Scientist: The target is a DUF6985 domain-containing protein from Planctomycetaceae: MEPIHDDVFGELEFDGSWVRQIDITFFGCLENVELCVKGNDENESIFEEQRQTYLQFLECQSEIVSKTEDAIFKYYQKIVDDYRIQFGKSADERMPQVSEKKDLARLLEVCSVIIPMVLRPGEIAIGFLFECSWDPEHGLGVKLRNGKYEVGTQDLLI

The starting design is a 66-residue minibinder: MSEERVERTLRFLESLARRTGSDLVSRIVALSRRAIAKFGASTRLGQRFLRRRLALIEEEHGIRLQ

Predicted complex (target, then binder):
Amino acid sequence: MEPIHDDVFGELEFDGSWVRQIDITFFGCLENVELCVKGNDENESIFEEQRQTYLQFLECQSEIVSKTEDAIFKYYQKIVDDYRIQFGKSADERMPQVSEKKDLARLLEVCSVIIPMVLRPGEIAIGFLFECSWDPEHGLGVKLRNGKYEVGTQDLLI
Amino acid sequence: MSEERVERTLRFLESLARRTGSDLVSRIVALSRRAIAKFGASTRLGQRFLRRRLALIEEEHGIRLQ
Repeated sequence: MEPIHDDVFGELEFDGSWVRQIDITFFGCLENVELCVKGNDENESIFEEQRQTYLQFLECQSEIVSKTEDAIFKYYQKIVDDYRIQFGKSADERMPQVSEKKDLARLLEVCSVIIPMVLRPGEIAIGFLFECSWDPEHGLGVKLRNGKYEVGTQDLLI
Repeated sequence: MSEERVERTLRFLESLARRTGSDLVSRIVALSRRAIAKFGASTRLGQRFLRRRLALIEEEHGIRLQ
């Protein structure tokens, strides 16, 4: 498969989506991950709304990362007690009580950044996939859409 | 892993779940089928997802799937 050049995304190859590697930092941990620009097949054009989402992400990356971290921390605090009951002896390893978001660094691994295919004019939508220590089956997903951060499992984005 | 090998592996795991009564295997098969339908069975994202979840079964049952 020959790569294409997009003026906004740069060099992309088709692997079920248009993909490239990007660097992103969550919880102080820099990772090289796959950016997936969703598309049905290699013959479809990338949508202008997808380009605008990525440009906004690049321009506001520190803020978006910080708000994503905050949303994950709030989500964690809502679920931690129930999960710890289920884990019993392994609770401190898998889902410790934490007082600040930086303490989540060892529990999460960012895997991918996803820009969805279907966007309305002016719509901004991006998703972040993570593996997490407390739910290795389902992982964690964060969906940012039009300024709103929704946190759940990876099912949120698949 | 080829798409055909993915399907063979998932069918094997469905049989394993029936024989052992394993809820873990059943849940992972269902989850994996949804994920590969969305990401594609042979894509890097689909394969990464599958490898991480199959490893949970490998650990639980002491088998090798990959």

Where do they meet?

Colleague: The binder's second and third helices, with the loop between them, cover a largely acidic surface. It includes the target's Glu13, Asp15, Glu34, Glu109, Glu131 and Asp155, a loop from Pro136 to His138, and hydrophobic Ile158. Every structure and effect here is a prediction, with no binding measurements behind it.

Scientist: What about Gly46Phe with Ile57Val in the binder's third helix? Neither old residue has a steady target contact.

Colleague: The mutant scores above the start and becomes the running best. The new residues make no steady contact either, though the binder's Lys38 gains a hydrogen bond to the target's Ile158 backbone, and its Phe39 meets the target's Lys38. Replacing glycine may steady the helix, but neither mutation can be credited alone.

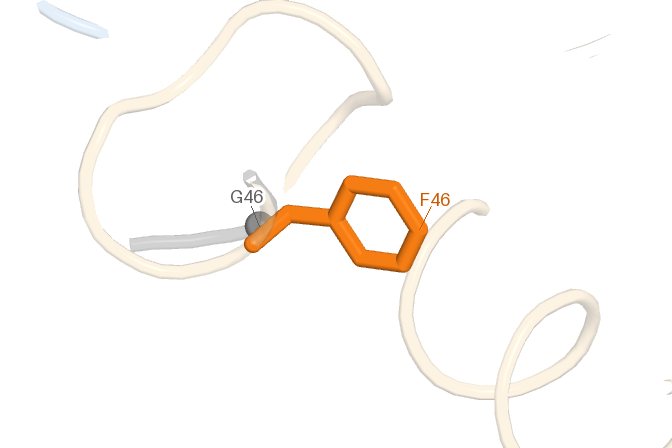
Gly46Phe, with no target residue close enough to draw; close-ups show old side chains in gray, new ones in orange and target residues in blue. Dashes in these pictures mark polar contacts in a single prediction; some don't hold up in repeat predictions, and the text doesn't count them.

Scientist: And Thr43Ser? That loop threonine rests against the target's Asp15.

Colleague: It scores below the running best. Serine still touches Asp15, so the contacts don't explain the drop.

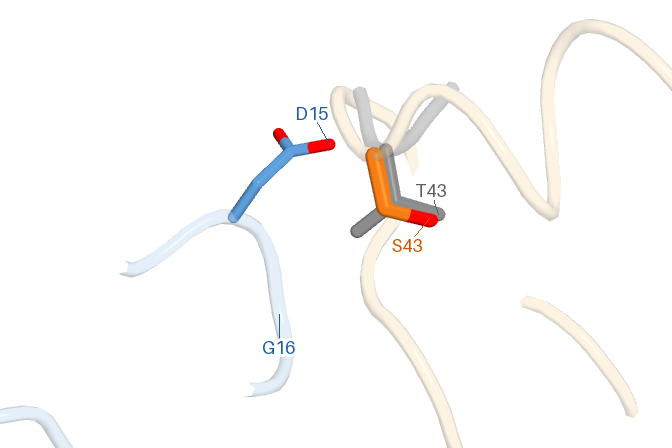
Thr43Ser with the target's Asp15 and Gly16.

Scientist: Leu24, in the second helix, only grazes the target's Glu137. What does Leu24Phe do?

Colleague: It is far inferior by the score. The ring lies against Glu137, but the binder's Leu56 loses that residue and its Arg48 loses the target's Cys111. The added bulk may shift how the helices sit.

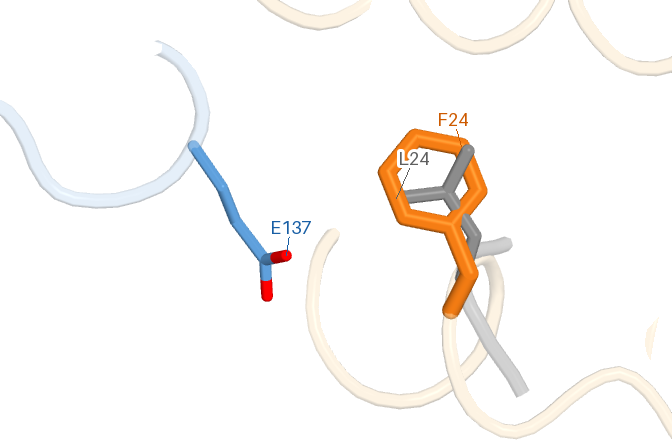
Leu24Phe with the target's Glu137.

Scientist: How about Arg34His in that helix, where arginine forms a salt bridge with the target's Asp155?

Colleague: The score is about level, and Arg34 stays. Histidine hydrogen-bonds to Asp155, suggesting that a polar partner can stand in for the charged one.

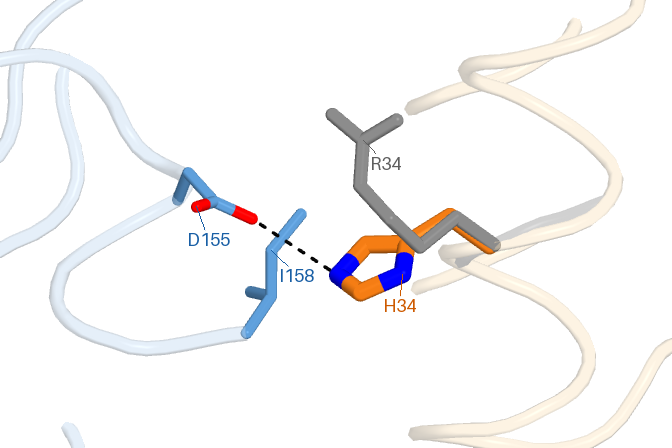
Arg34His with the target's Asp155 and Ile158.

Scientist: Take Lys38Ser, late in the second helix. The lysine touches the target's Ile158 and hydrogen-bonds to its backbone, while its own backbone bonds to the target's Lys38.

Colleague: This mutant is superior by the score and becomes the running best. Serine keeps the bond to the target's Lys38 and the packing, but loses the bond to Ile158. Removing a positive charge near the target's lysine may outweigh that loss.

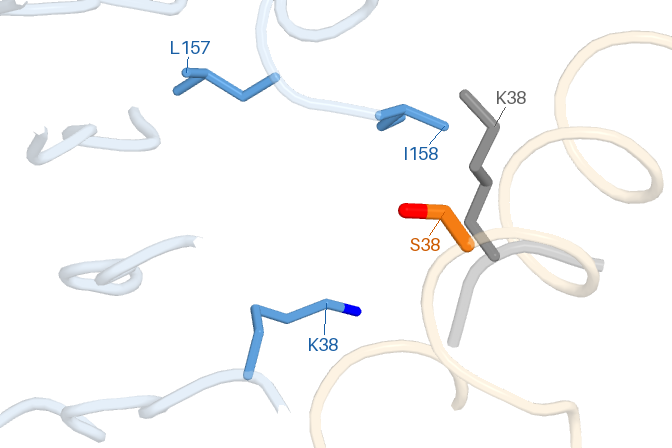
Lys38Ser with the target's Lys38, Leu157 and Ile158.

Scientist: What of Ser15Ala with Thr43Ser? Ser15, in the first helix, has no steady target contact, and Thr43 touches Asp15 of the target.

Colleague: They score about even with the running best and aren't kept. Ala15 stays clear of the target and Ser43 keeps its partner. The binder's Ser38 and Phe39 add contacts with the target's Lys38, to no evident benefit.

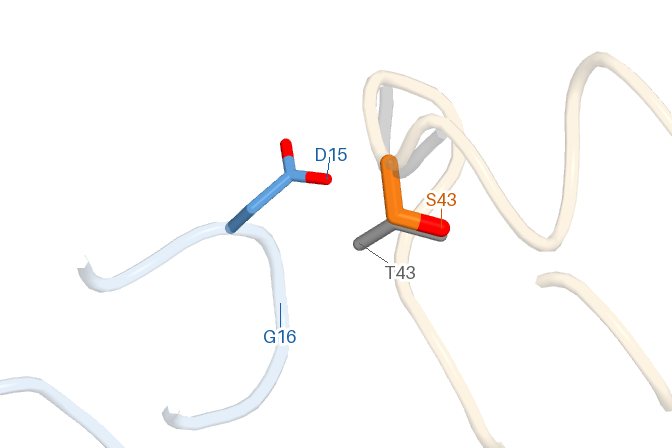
Thr43Ser with the target's Asp15 and Gly16.

Scientist: Leu31, midway along the second helix, sits against the target's Glu137. How does Leu31Arg fare?

Colleague: The score hardly moves, so leucine stays. Arginine forms a salt bridge with the target's Asp155, touches His138, and hydrogen-bonds to the backbone of Glu137 and His138. Meanwhile the binder's Arg44 loses packing against the target's Asp15. That, or the cost of stripping water from a charge, may offset the gains.

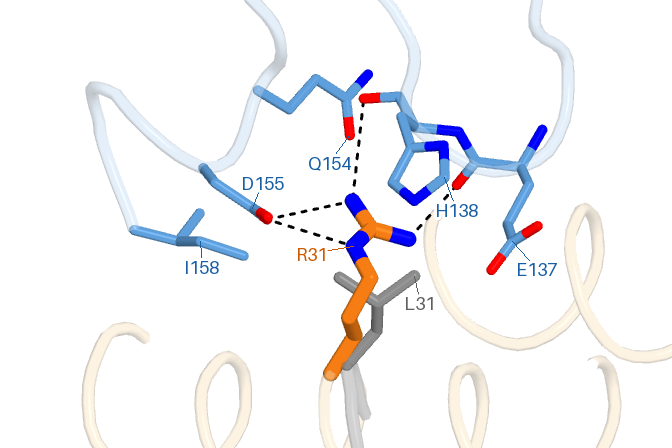
Leu31Arg with the target's Glu137, His138 and Asp155.

Scientist: Suppose Ser15Ala, away from the target, accompanies Leu31Arg, which replaces the leucine on Glu137?

Colleague: That scores on a par with the running best, and neither is kept. Arg31 makes the same contacts, and the binder's Arg53 gains a bond to the target's Pro136 backbone. But the binder's Arg27 and Arg44 lose some packing, so this looks like an even trade.

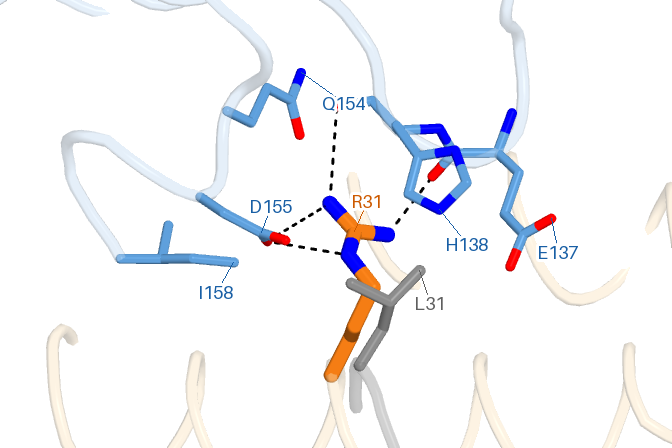
Leu31Arg with the target's Glu137, His138 and Asp155.

Scientist: And Thr43Ser alone, at the contact with the target's Asp15, now that the binder has Ser38?

Colleague: It comes out level and isn't adopted. Serine holds the contact, and Ser38 adds a hydrogen bond to the target's Lys38. Given the earlier drop, threonine's methyl group seems to matter differently depending on the surrounding sequence.

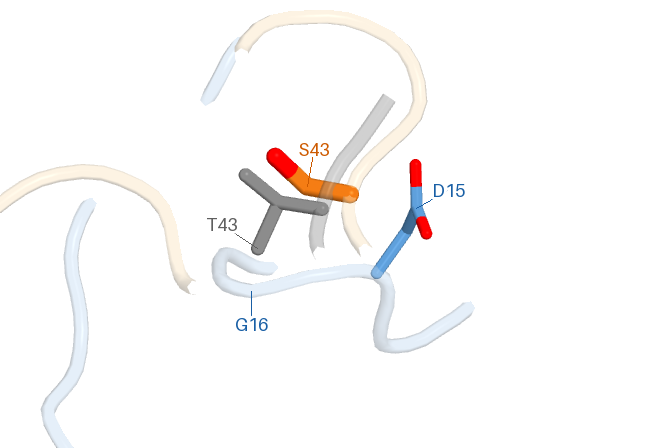
Thr43Ser with the target's Asp15 and Gly16.

Scientist: What about Ser15Ala by itself, where the serine has no lasting target contact?

Colleague: The score is essentially unchanged, and Ser15 remains. Alanine generally suits helices, but it makes no steady contact here either.

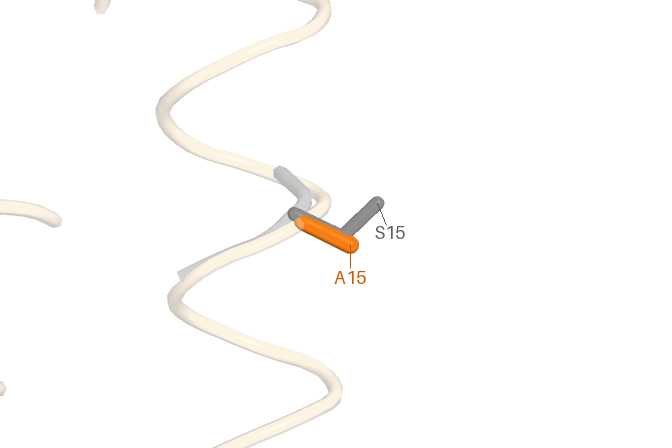
Ser15Ala, with no target residue near enough to draw.

Scientist: Consider Leu31Arg with Thr43Ser. The old residues touch the target's Glu137 and Asp15, respectively.

Colleague: The pair scores above the running best and takes its place. Arg31 reaches the Glu137 backbone, His138 and Asp155, while Ser43 stays on Asp15. The binder's Arg44 gains packing against the target's Glu34, Phe39 against its Lys38, and Arg53 bonds to its Pro136 backbone, though Arg27 and Ser38 lose some packing. Neither mutation helps alone, so perhaps the smaller loop residue lets the binder settle around the new arginine.

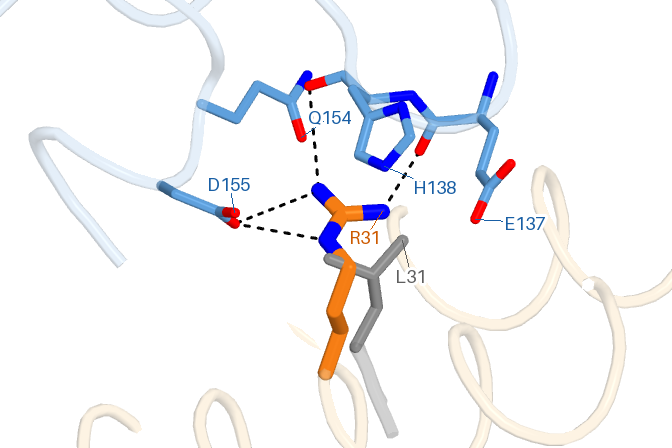
Leu31Arg with the target's Glu137, His138 and Asp155.

Scientist: How about Ser43Gly with Arg48Val? Ser43 touches the target's Asp15, and Arg48, in the third helix, hydrogen-bonds to its Ser112.

Colleague: That mutant scores far below the running best. Glycine merely brushes Asp15 and Gly16, valine has no steady contact, and the binder's Arg44 loses its salt bridge to the target's Glu13. A looser loop, the lost arginine or both could be responsible.

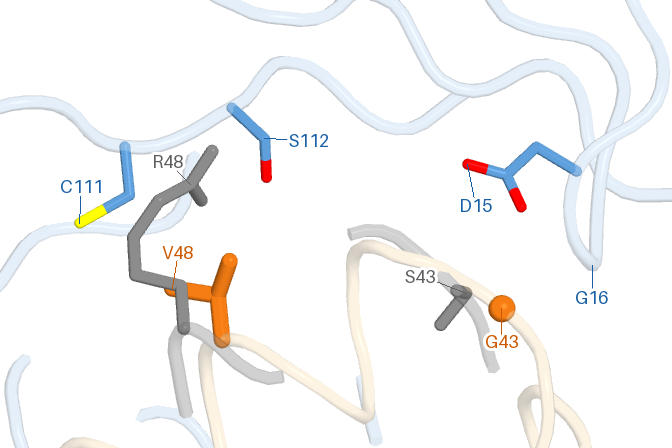
Ser43Gly and Arg48Val with the target's Asp15, Gly16, Cys111 and Ser112.

Scientist: And Leu24Val with Phe49Val? Leu24 lies against the target's Glu137, and Phe49, in the third helix, against its Ile158.

Colleague: By the score it is far inferior. No reliable pose emerges, so there are no new contacts to interpret. Shrinking two hydrophobic side chains may leave gaps, and valine is a poor helix former.

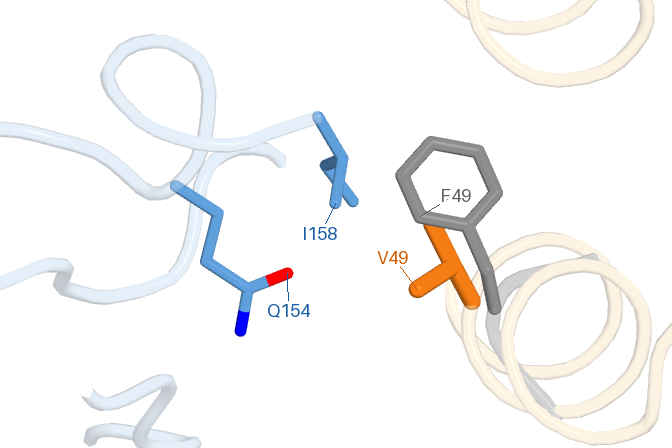
Phe49Val with the target's Gln154 and Ile158.

Scientist: Take Ser38Trp with Arg44His. Ser38's backbone bonds to the target's Lys38. Arg44, starting the third helix, forms salt bridges with the target's Glu13, Asp15 and Glu34, plus a backbone bond to Asp15.

Colleague: The combination scores below the running best. Tryptophan spreads over the target's Lys38, Ile114, Pro116 and Ile158, with a backbone bond to Ser17, but histidine scarcely reaches Glu34. The binder's Phe49 also leaves Ile158. Losing the salt bridges is a plausible cause, though tryptophan's bulk may contribute.

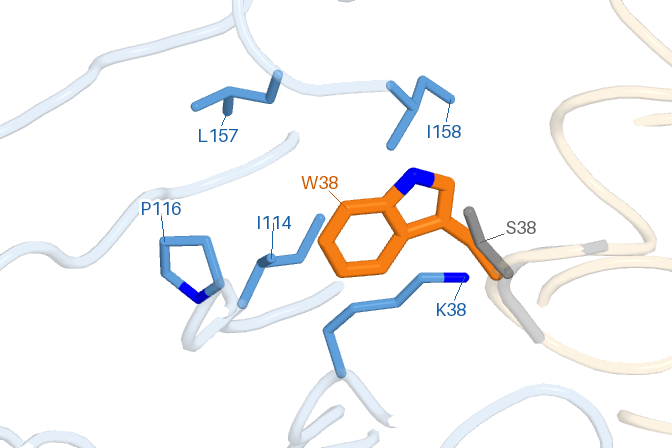
Ser38Trp, with the old binder laid onto the new pose, beside the target's Lys38, Ile114, Pro116 and Ile158.

Scientist: Phe39, at the end of the second helix, nestles against the target's Lys38 and Ile158. What does Phe39His give?

Colleague: A score far below the running best. Histidine keeps both partners and adds hydrogen bonds to Lys38 and the target's Leu157 backbone. However, the binder's Ser43 and Arg44 lose contacts with the target's Asp15. This spot probably suits a nonpolar ring, whatever bonds a polar one offers.

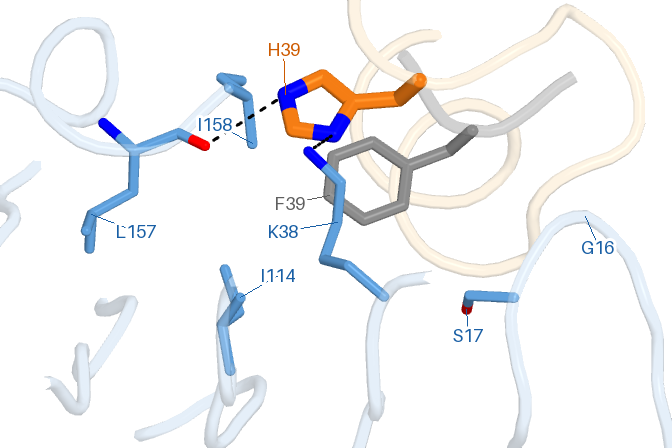
Phe39His with the target's Lys38, Leu157 and Ile158.

Scientist: And Phe49His, replacing the other ring on the target's Ile158?

Colleague: It is inferior by the score, by a wide margin. Histidine only skims the target's Gln154 and Ile158. A large hydrophobic side chain seems needed, which also fits the mutant carrying valine here.

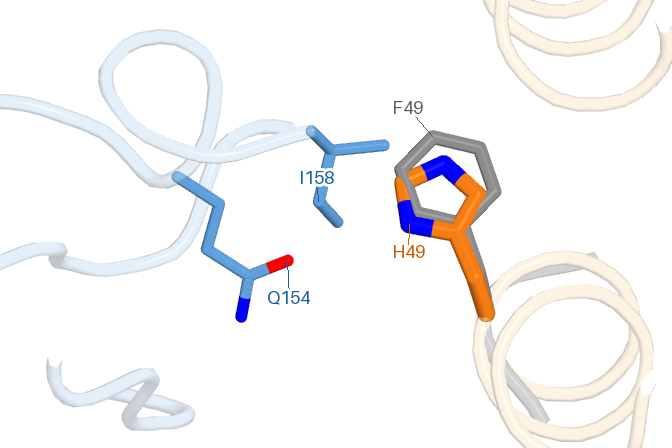
Phe49His with the target's Gln154 and Ile158.

Scientist: What about Leu24His with Leu56Val? Both leucines touch the target's Glu137, and Leu56, in the third helix, also meets its Pro136.

Colleague: This scores far below the running best. His24 hydrogen-bonds to Glu137, but Val56 misses Pro136. The binder's Arg27 loses its salt bridge to Glu137, and Arg31 lets go of Glu137 and His138. The leucines probably help seat this target loop, though their roles can't be separated here.

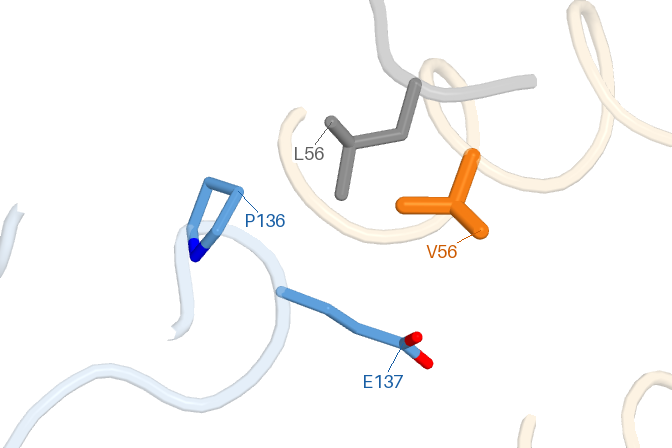
Leu56Val with the target's Pro136 and Glu137.

Scientist: How does Arg27Ala with Arg53His fare? Arg27, in the second helix, pairs with the target's Glu137. Arg53, in the third, pairs with its Glu131 and hydrogen-bonds to Gln154 and the backbone of Pro136 and Glu137.

Colleague: The mutant is far inferior by the score, and its pose is too uncertain to read. Removing two positive anchors from an acidic surface is the likely reason, with neither singled out.

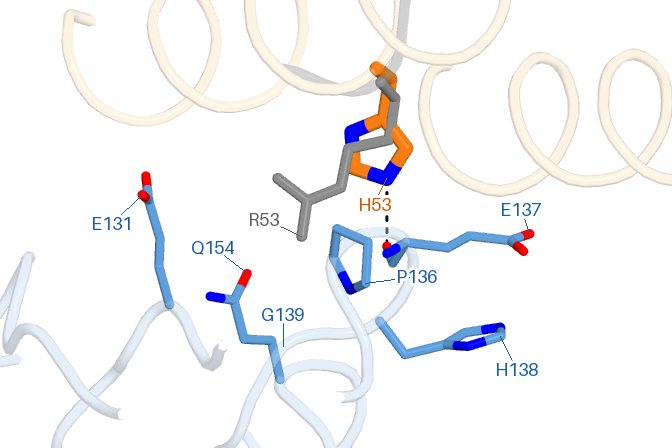
Arg53His with the target's Glu131, Pro136, Glu137 and Gln154.

Scientist: Which design is best overall?

Colleague: The one carrying Leu31Arg, Lys38Ser, Thr43Ser, Gly46Phe and Ile57Val. It scores far above the start, with a confidently predicted interface: MSEERVERTLRFLESLARRTGSDLVSRIVARSRRAIASFGASSRLFQRFLRRRLALVEEEHGIRLQ

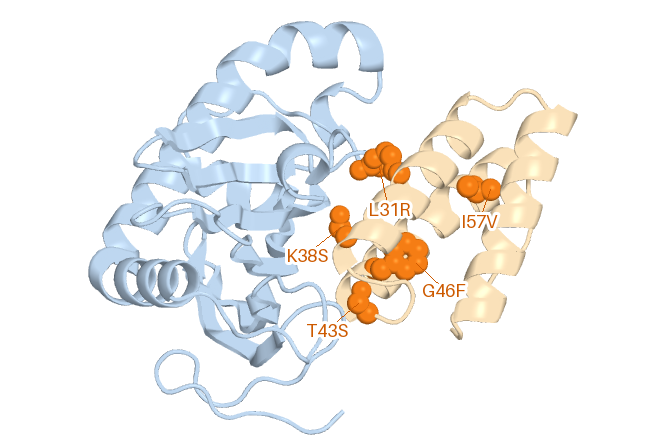
The final complex, with the target pale blue, the binder pale orange and side chains that differ from the start as orange spheres.

Scientist: So what does this target want from a binder?

Colleague: The predictions favor arginines facing its acids: binder position 44 at Glu13, Asp15 and Glu34, 53 at Glu131, and 27 at Glu137, although these are only changed alongside other mutations. Arg52 pairs with the target's Glu109 but is never varied, and Arg48 bonds to its Ser112. Arg31 reaches the target's Asp155 and helps only together with Ser43.

They also favor phenylalanines at 39 and 49 against the target's Ile158, leucines at 24 and 56 against its Pro136–Glu137 loop, and a small serine at 38 near its Lys38. They argue against histidine in place of either phenylalanine, a bulky ring at 24, and combinations that shorten the leucines or remove the anchoring arginines. Extra hydrogen bonds alone don't ensure stronger predicted binding.